The target is the bacterial hydroxyphenylacetyl-CoA thioesterase PaaI, and the starting design is an 87-residue minibinder. All structures and binding outcomes here come from computation, not measurement.

Target sequence: MYEADACSRALGIELVEVRPGYARLQMNIRPDFLNGHAICHGGLIFTLADSAFAFACNSYNVSTVAAGCTIEFLRPVQVDDRLTAEAVEQTMSGRTGIYDIRVTNRANETVAMFRGKSAQIKGTVIPV

Starting binder sequence: DIDILEILANHPNLVLAVVAYYEDRNYLVLRIEFEIRRSGDRVRYRVRLTVIDLDDDDGELYVKDVIFFARQNPDGDLPVIERIVIN

The binder lays its first strand alongside a target strand. Binder residues L30, I32, F34 and I36 form backbone hydrogen bonds with the target's F73, I71, C69 and A67, respectively. Next to this pairing, the binder's second helix sets V15 against the target's F46, and L16 and V19 against its G43, while binder E23 hydrogen bonds to the target's H41 and G42. The binder's loop residues N26 and L54 meet the target's H37.

Each mutant is compared with the parent sequence, the best design up to that point. Mutations are always in the binder.

## Mutant 1: L5H and R31F

Problem: L5, in the first helix, has no steady target contact. R31 lies against the target's T70 and forms a salt bridge with its E72. Are L5H and R31F predicted to disrupt association?

Solution: No, association is essentially unaffected, and the parent sequence stays. H5 makes no lasting contact, while F31 covers the target's T70, I71 and E72. The ring's packing may make up for the lost salt bridge.

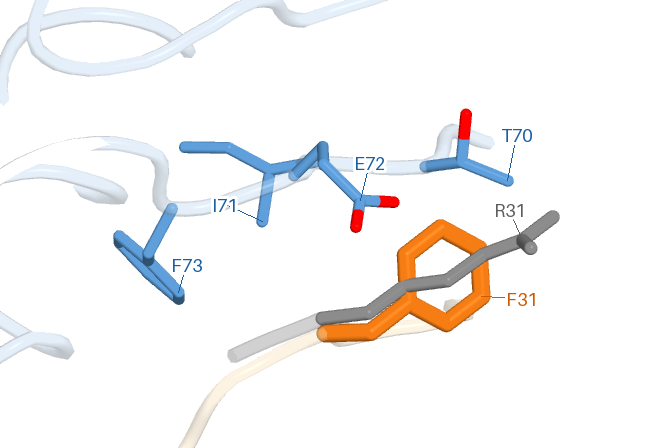
R31F beside the target's T70, I71, E72 and F73, with the old side chain gray, the new one orange and target residues blue. Each close-up shows one of several predicted models, with close polar atoms joined by dashes; only those that persist from model to model count as bonds in the text.

## Mutant 2: D1E and L5F

Problem: Neither D1, at the chain's tip, nor L5 steadily touches the target. Is the D1E/L5F mutant modelled to bind more tightly than the parent sequence?

Solution: No, about as tightly, so neither mutation is kept. Both new residues stay off the interface, which probably explains the result. Binder L16 picks up the target's L44, with no evident benefit.

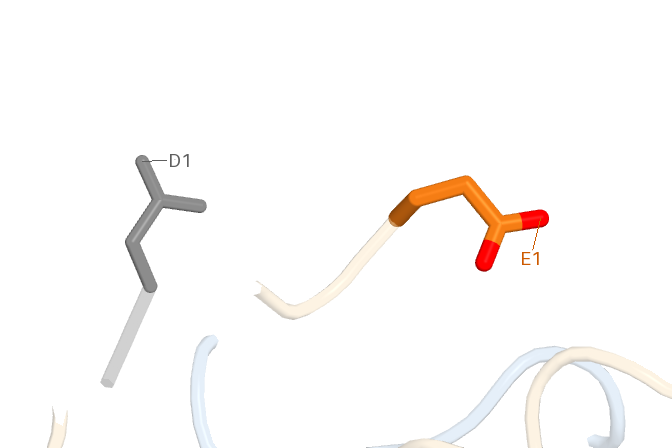
D1E, with the old binder laid onto the new pose and no target residue near enough to draw.

## Mutant 3: F34L and I36V

Problem: Within the strand pairing, F34 rests on the target's C69, and I36 on its A66 and A67. What is the expected affinity change for F34L with I36V?

Solution: None to speak of, and the parent sequence stands. Both backbone pairings survive. L34 still meets the target's C69, V36 keeps A67 but not A66, and binder L16 gains the target's L44. Somewhat smaller nonpolar side chains seem adequate here.

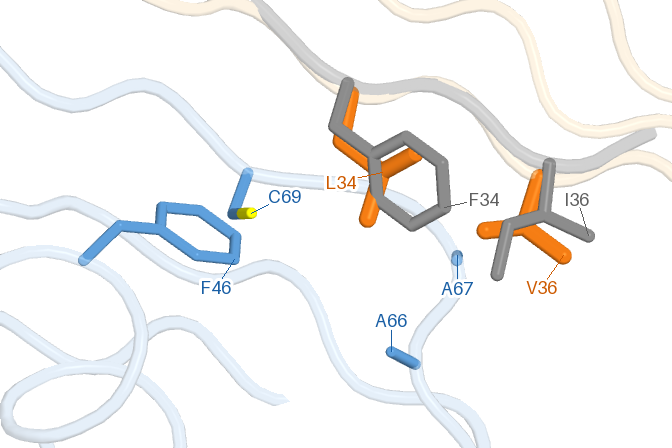
F34L and I36V with the target's F46, A66, A67 and C69.

## Mutant 4: R38V and L54R

Problem: R38, at the far end of the first strand, leans on the target's V65, and L54 on its H37. What would you expect from R38V with L54R?

Solution: Expect weaker binding; the mutant is set aside. R54 touches and hydrogen bonds to the target's H37, but V38 loses hold of the target, and binder I36 slips off its A66. Valine may be too short to anchor the strand's end, though R54 could share the blame.

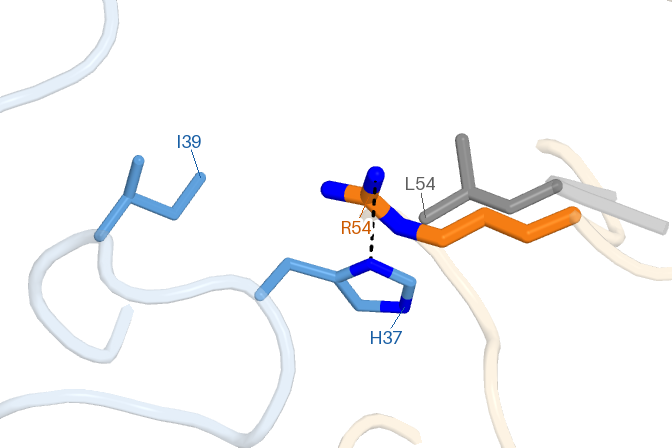
L54R near the target's H37 and I39.

## Mutant 5: L5K and I32V

Problem: L5 is off the interface, whereas I32 nestles among the target's F46, I71 and F73. Do L5K and I32V disrupt the modelled association?

Solution: No, it barely changes, and the parent sequence remains. K5 finds no partner. The shorter V32 loses the target's F46 but keeps I71, F73 and the backbone pairing. The binder shifts, bringing its V19 onto the target's G42, which may compensate.

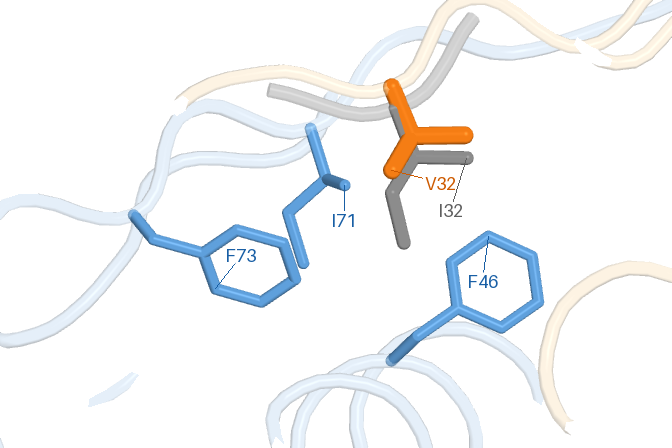
I32V among the target's F46, I71 and F73.

## Mutant 6: D1N and I4E

Problem: D1 and I4 both lack steady target contacts. Is the D1N/I4E mutant predicted to bind more tightly than the parent sequence?

Solution: No, just about as tightly, and it is not adopted. N1 and E4 also stay clear of the target, so moving a negative charge along this stretch apparently matters little.

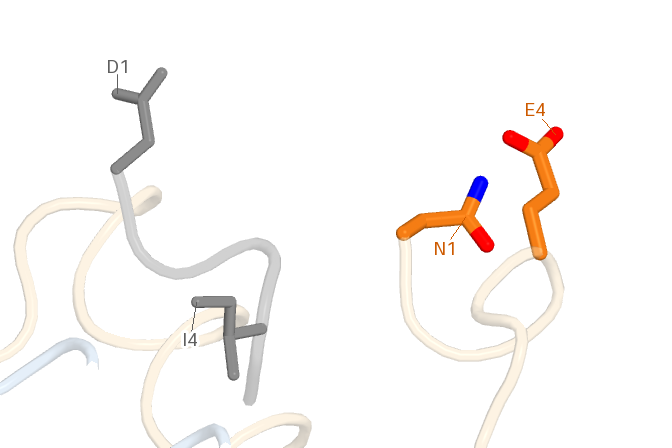
D1N and I4E, with the old binder superimposed on the new pose and no target residue close enough to show.

## Mutant 7: P12D and L54Y

Problem: P12, in the second helix, only grazes the target's D50, and L54 lies against its H37. What affinity change is expected for P12D with L54Y?

Solution: An increase, and this mutant becomes the parent sequence. Y54 rests on the target's H37, the pose shifts, and binder V19 gains the target's G42. D12 sits against the target's D50, a meeting of like charges that would normally be unfavorable. Tyrosine's broad ring may suit the histidine, or replacing proline may let the helix settle differently, but neither mutation can be credited alone.

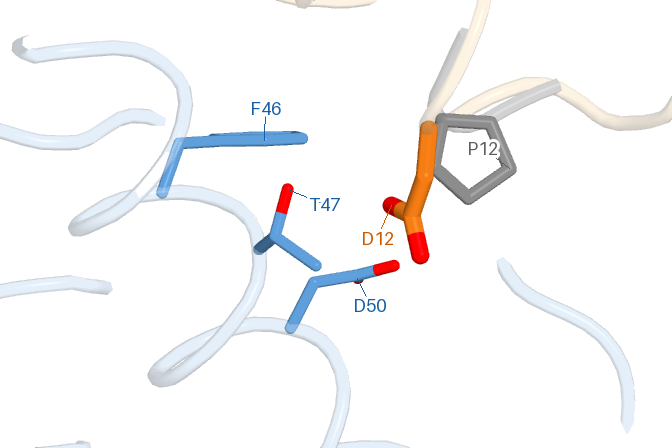
P12D near the target's F46, T47 and D50.

## Mutant 8: I2N and L5R

Problem: Neither I2 nor L5 has a regular partner on the target. What would you expect if I2N and L5R were applied?

Solution: Expect roughly unchanged binding; the parent sequence is retained. N2 and R5 remain off the interface. Binder I36 gains packing on the target's A67, while the target's D50 loses both its contact with binder D12 and a hydrogen bond from binder H11. Those D50 contacts therefore seem dispensable.

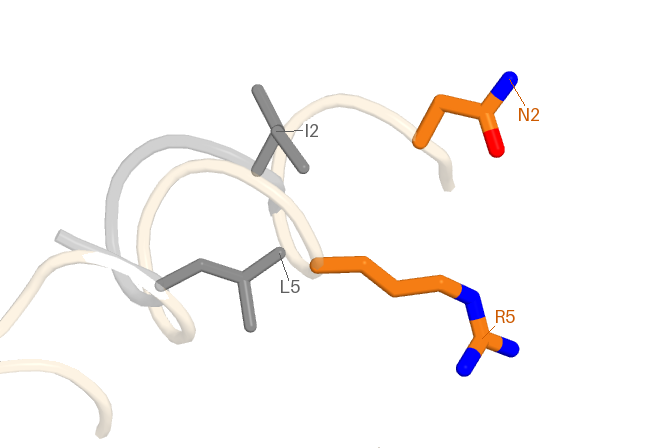
I2N and L5R, with the old binder overlaid on the new pose and no target residue within drawing range.

## Mutant 9: V15Y and I32V

Problem: V15 and I32 both touch the target's F46, and I32 also meets its I71 and F73. Are V15Y and I32V predicted to disrupt association?

Solution: Yes, severely, so both are discarded. Y15 spreads over the target's F46 and T47, V32 loses its F73, and the binder shifts, with H11 and D12 leaving the target's D50. Since an earlier parent sequence tolerated I32V, the bulky tyrosine is the likelier cause.

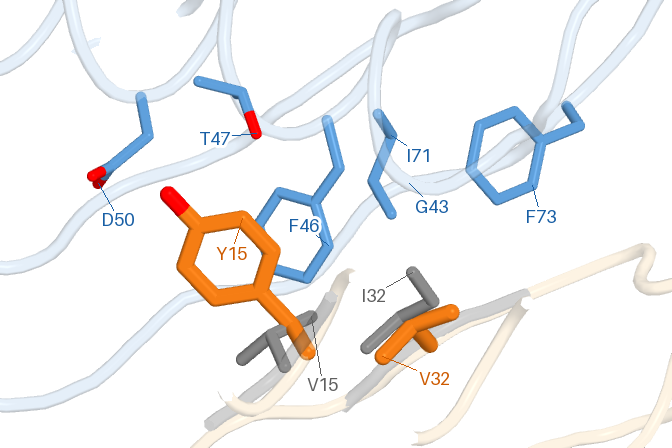
V15Y and I32V with the target's G43, F46, T47, D50, I71 and F73.

## Mutant 10: E23L and Y54R

Problem: E23 lies against the target's H41 and hydrogen bonds to it and to the G42 backbone. Y54 touches the target's H37. Is the E23L/Y54R mutant computed to bind more tightly than the parent sequence?

Solution: No, far less tightly, and it is dropped. Neither new residue holds onto the target. Binder V19 also loses the target's G42, though binder E33 gains its T70. Leucine's side chain cannot replace glutamate's hydrogen bonds, a plausible cause, but arginine at 54 has now appeared in both mutants that weakened this loop-side region or the strand end, so it may contribute.

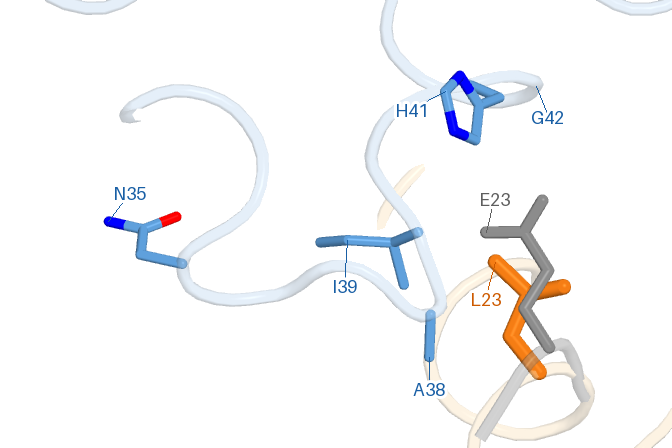
E23L near the target's N35, A38, I39, H41 and G42.

## Mutant 11: I7L and F34L

Problem: I7, in the first helix, has no steady target contact. F34 pairs with and rests on the target's C69. What is the expected affinity change for I7L with F34L?

Solution: An increase, making this the new parent sequence. L7 stays off the interface and L34 keeps the same hold on the target's C69, so the contacts do not explain the gain. F34L was neutral alongside I36V in mutant 3, leaving the credit uncertain.

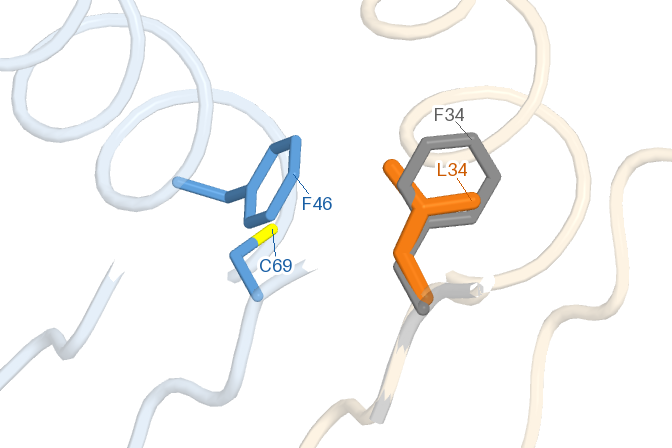
F34L beside the target's F46 and C69.

## Mutant 12: V15S and I36V

Problem: V15 sits on the target's F46, and I36 on its A66 and A67. What would you expect from V15S with I36V?

Solution: Expect much weaker binding; the parent sequence stays. Both new residues keep these partners, but binder H11 and D12 lose the target's D50. I36V was tolerated in mutant 3, which points toward S15: a small polar side chain is probably a poor match for a phenyl ring.

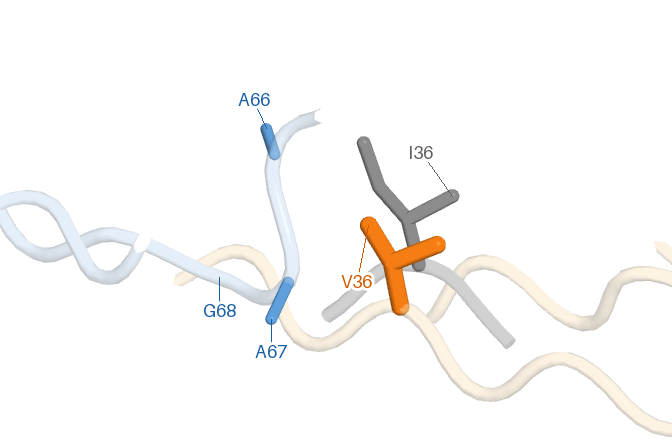
I36V next to the target's A66, A67 and G68.

## Mutant 13: D12H and V15L

Problem: D12 abuts the target's like-charged D50, and V15 touches its F46. Do D12H and V15L disrupt the predicted association?

Solution: Yes, greatly, and neither is kept. H12 hydrogen bonds to the target's D50 and packs against F46 and T47, while binder L15 and H11 also touch F46. However, the pose shifts, binder I32 loses the target's F46, and binder Y54 loses its H37. Extra bulk around F46 may dislodge the binder, though either mutation could be responsible.

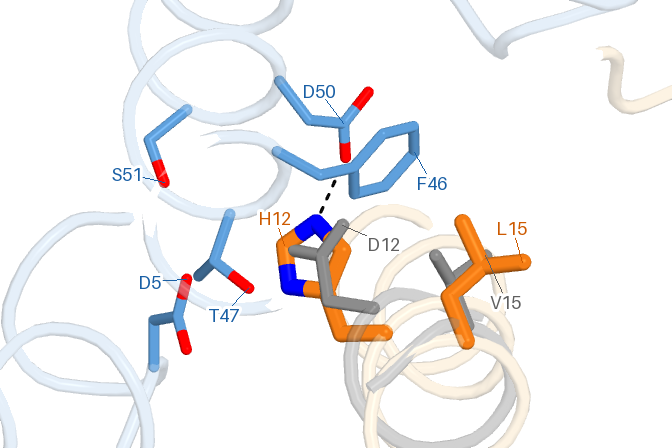
D12H and V15L with the target's D5, F46, T47, D50 and S51.

## Mutant 14: V15Y and V19H

Problem: V15 meets the target's F46, and V19, one helical turn along, covers its G42 and G43. Is the V15Y/V19H mutant modelled to bind more tightly than the parent sequence?

Solution: No, much less tightly, so it is rejected. Y15 extends to the target's T47 and hydrogen bonds to its D50. H19 reaches the target's F73 and bonds to its G43 backbone. Meanwhile, binder H11 and D12 lose their hold on D50, and binder R31 leaves the target's T70. Large rings probably crowd a close-fitting helix face, despite the new hydrogen bonds.

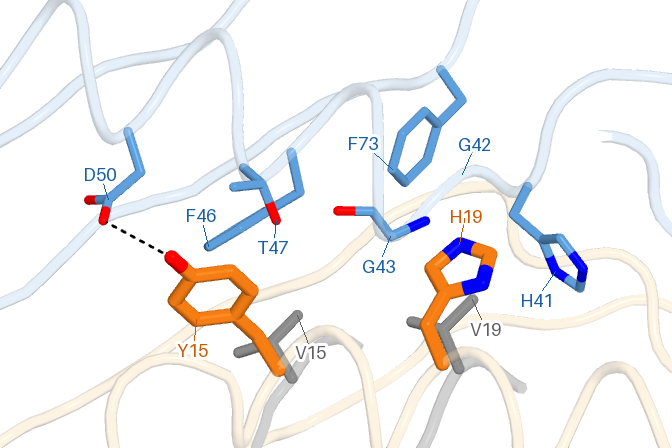
V15Y and V19H with the target's H41, G42, G43, F46, T47, D50 and F73.

## Mutant 15: L34K and I36L

Problem: L34 lies on the target's C69, and I36 on its A66 and A67. What affinity change is expected for L34K with I36L?

Solution: A large decrease, and the parent sequence holds. The backbone pairings persist and K34 still touches the target's C69, but L36 no longer packs on either alanine. Binder H11 and D12 also leave the target's D50. A charge in this nonpolar patch may be costly, as may losing isoleucine's strand-favoring branch near the backbone.

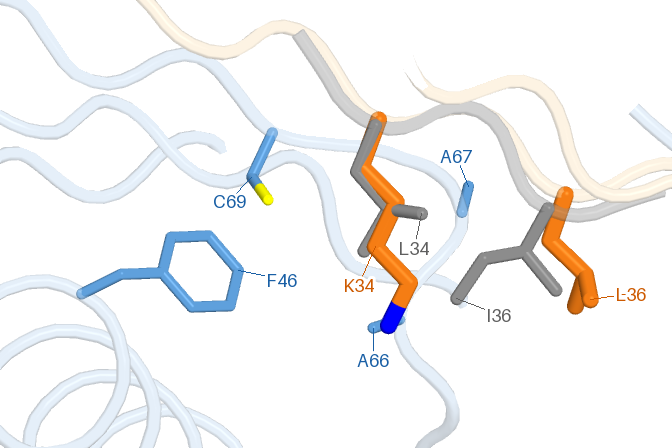
L34K and I36L with the target's F46, A66, A67 and C69.

## Mutant 16: N26P and I36M

Problem: N26 hydrogen bonds to the target's H37, and I36 covers its A66 and A67. What would you expect from N26P with I36M?

Solution: Expect far weaker binding; neither mutation is carried forward. M36 retains isoleucine's contacts, but P26 has no steady partner. Binder E23 stops packing on the target's H41, and binder R38 loses the target's V65 and a hydrogen bond to its A66 backbone. Proline may distort the loop while unbranched methionine loosens the strand's end; their effects cannot be separated.

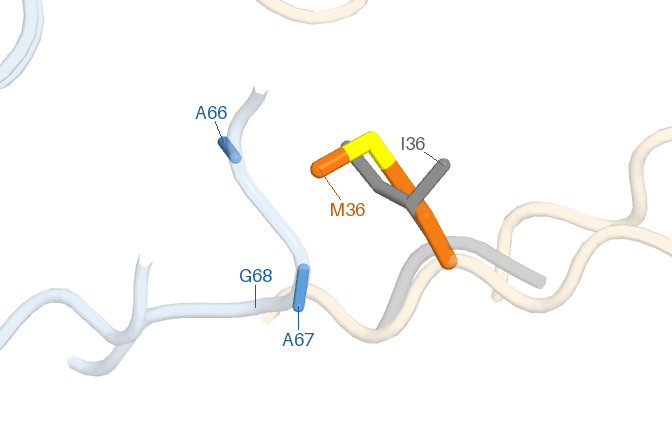
I36M beside the target's A66, A67 and G68.

## The final design

The best design is mutant 11, carrying I7L, P12D, F34L and L54Y. Its interface is modelled with confidence, and it is predicted to bind far better than the starting design.

Final binder sequence: DIDILELLANHDNLVLAVVAYYEDRNYLVLRIELEIRRSGDRVRYRVRLTVIDYDDDDGELYVKDVIFFARQNPDGDLPVIERIVIN

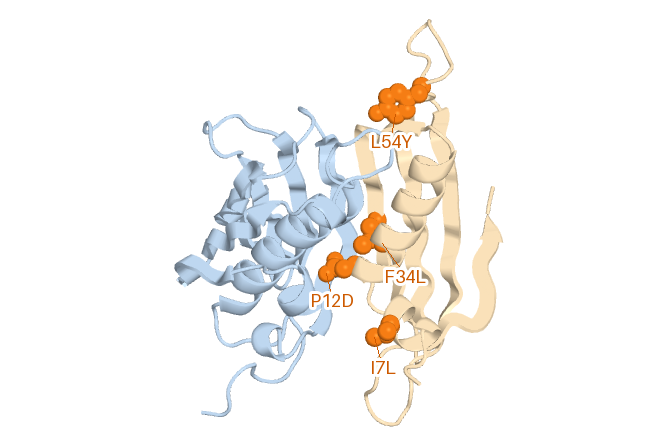
The whole final complex, with the target pale blue, the binder pale orange and side chains that differ from the start as orange spheres.

## What this target wants

The predictions favor a binder strand paired with the target from A67 to F73, with nonpolar side chains at binder positions 32, 34 and 36. Isoleucine or valine suits 32 and 36, and leucine or phenylalanine suits 34. Mutants with lysine at 34, or leucine or methionine at 36, fare badly. R38 seems worth keeping against the target's V65, whereas the salt bridge from binder R31 appears replaceable.

On the helix, the predictions favor compact, nonpolar valines at binder positions 15 and 19, facing the target's F46, G42 and G43. Every mutant that changes V15, whether to a larger or a more polar residue, is predicted to bind far more weakly, although each carries a second mutation.

Near the target's H37 and H41, the favored binder keeps the hydrogen-bonding side chains E23 and N26, and has tyrosine rather than arginine at 54. Binder D12 is accepted beside the target's D50 despite their like charges. Above all, the predictions argue against adding bulk around the target's F46, even when it brings new hydrogen bonds.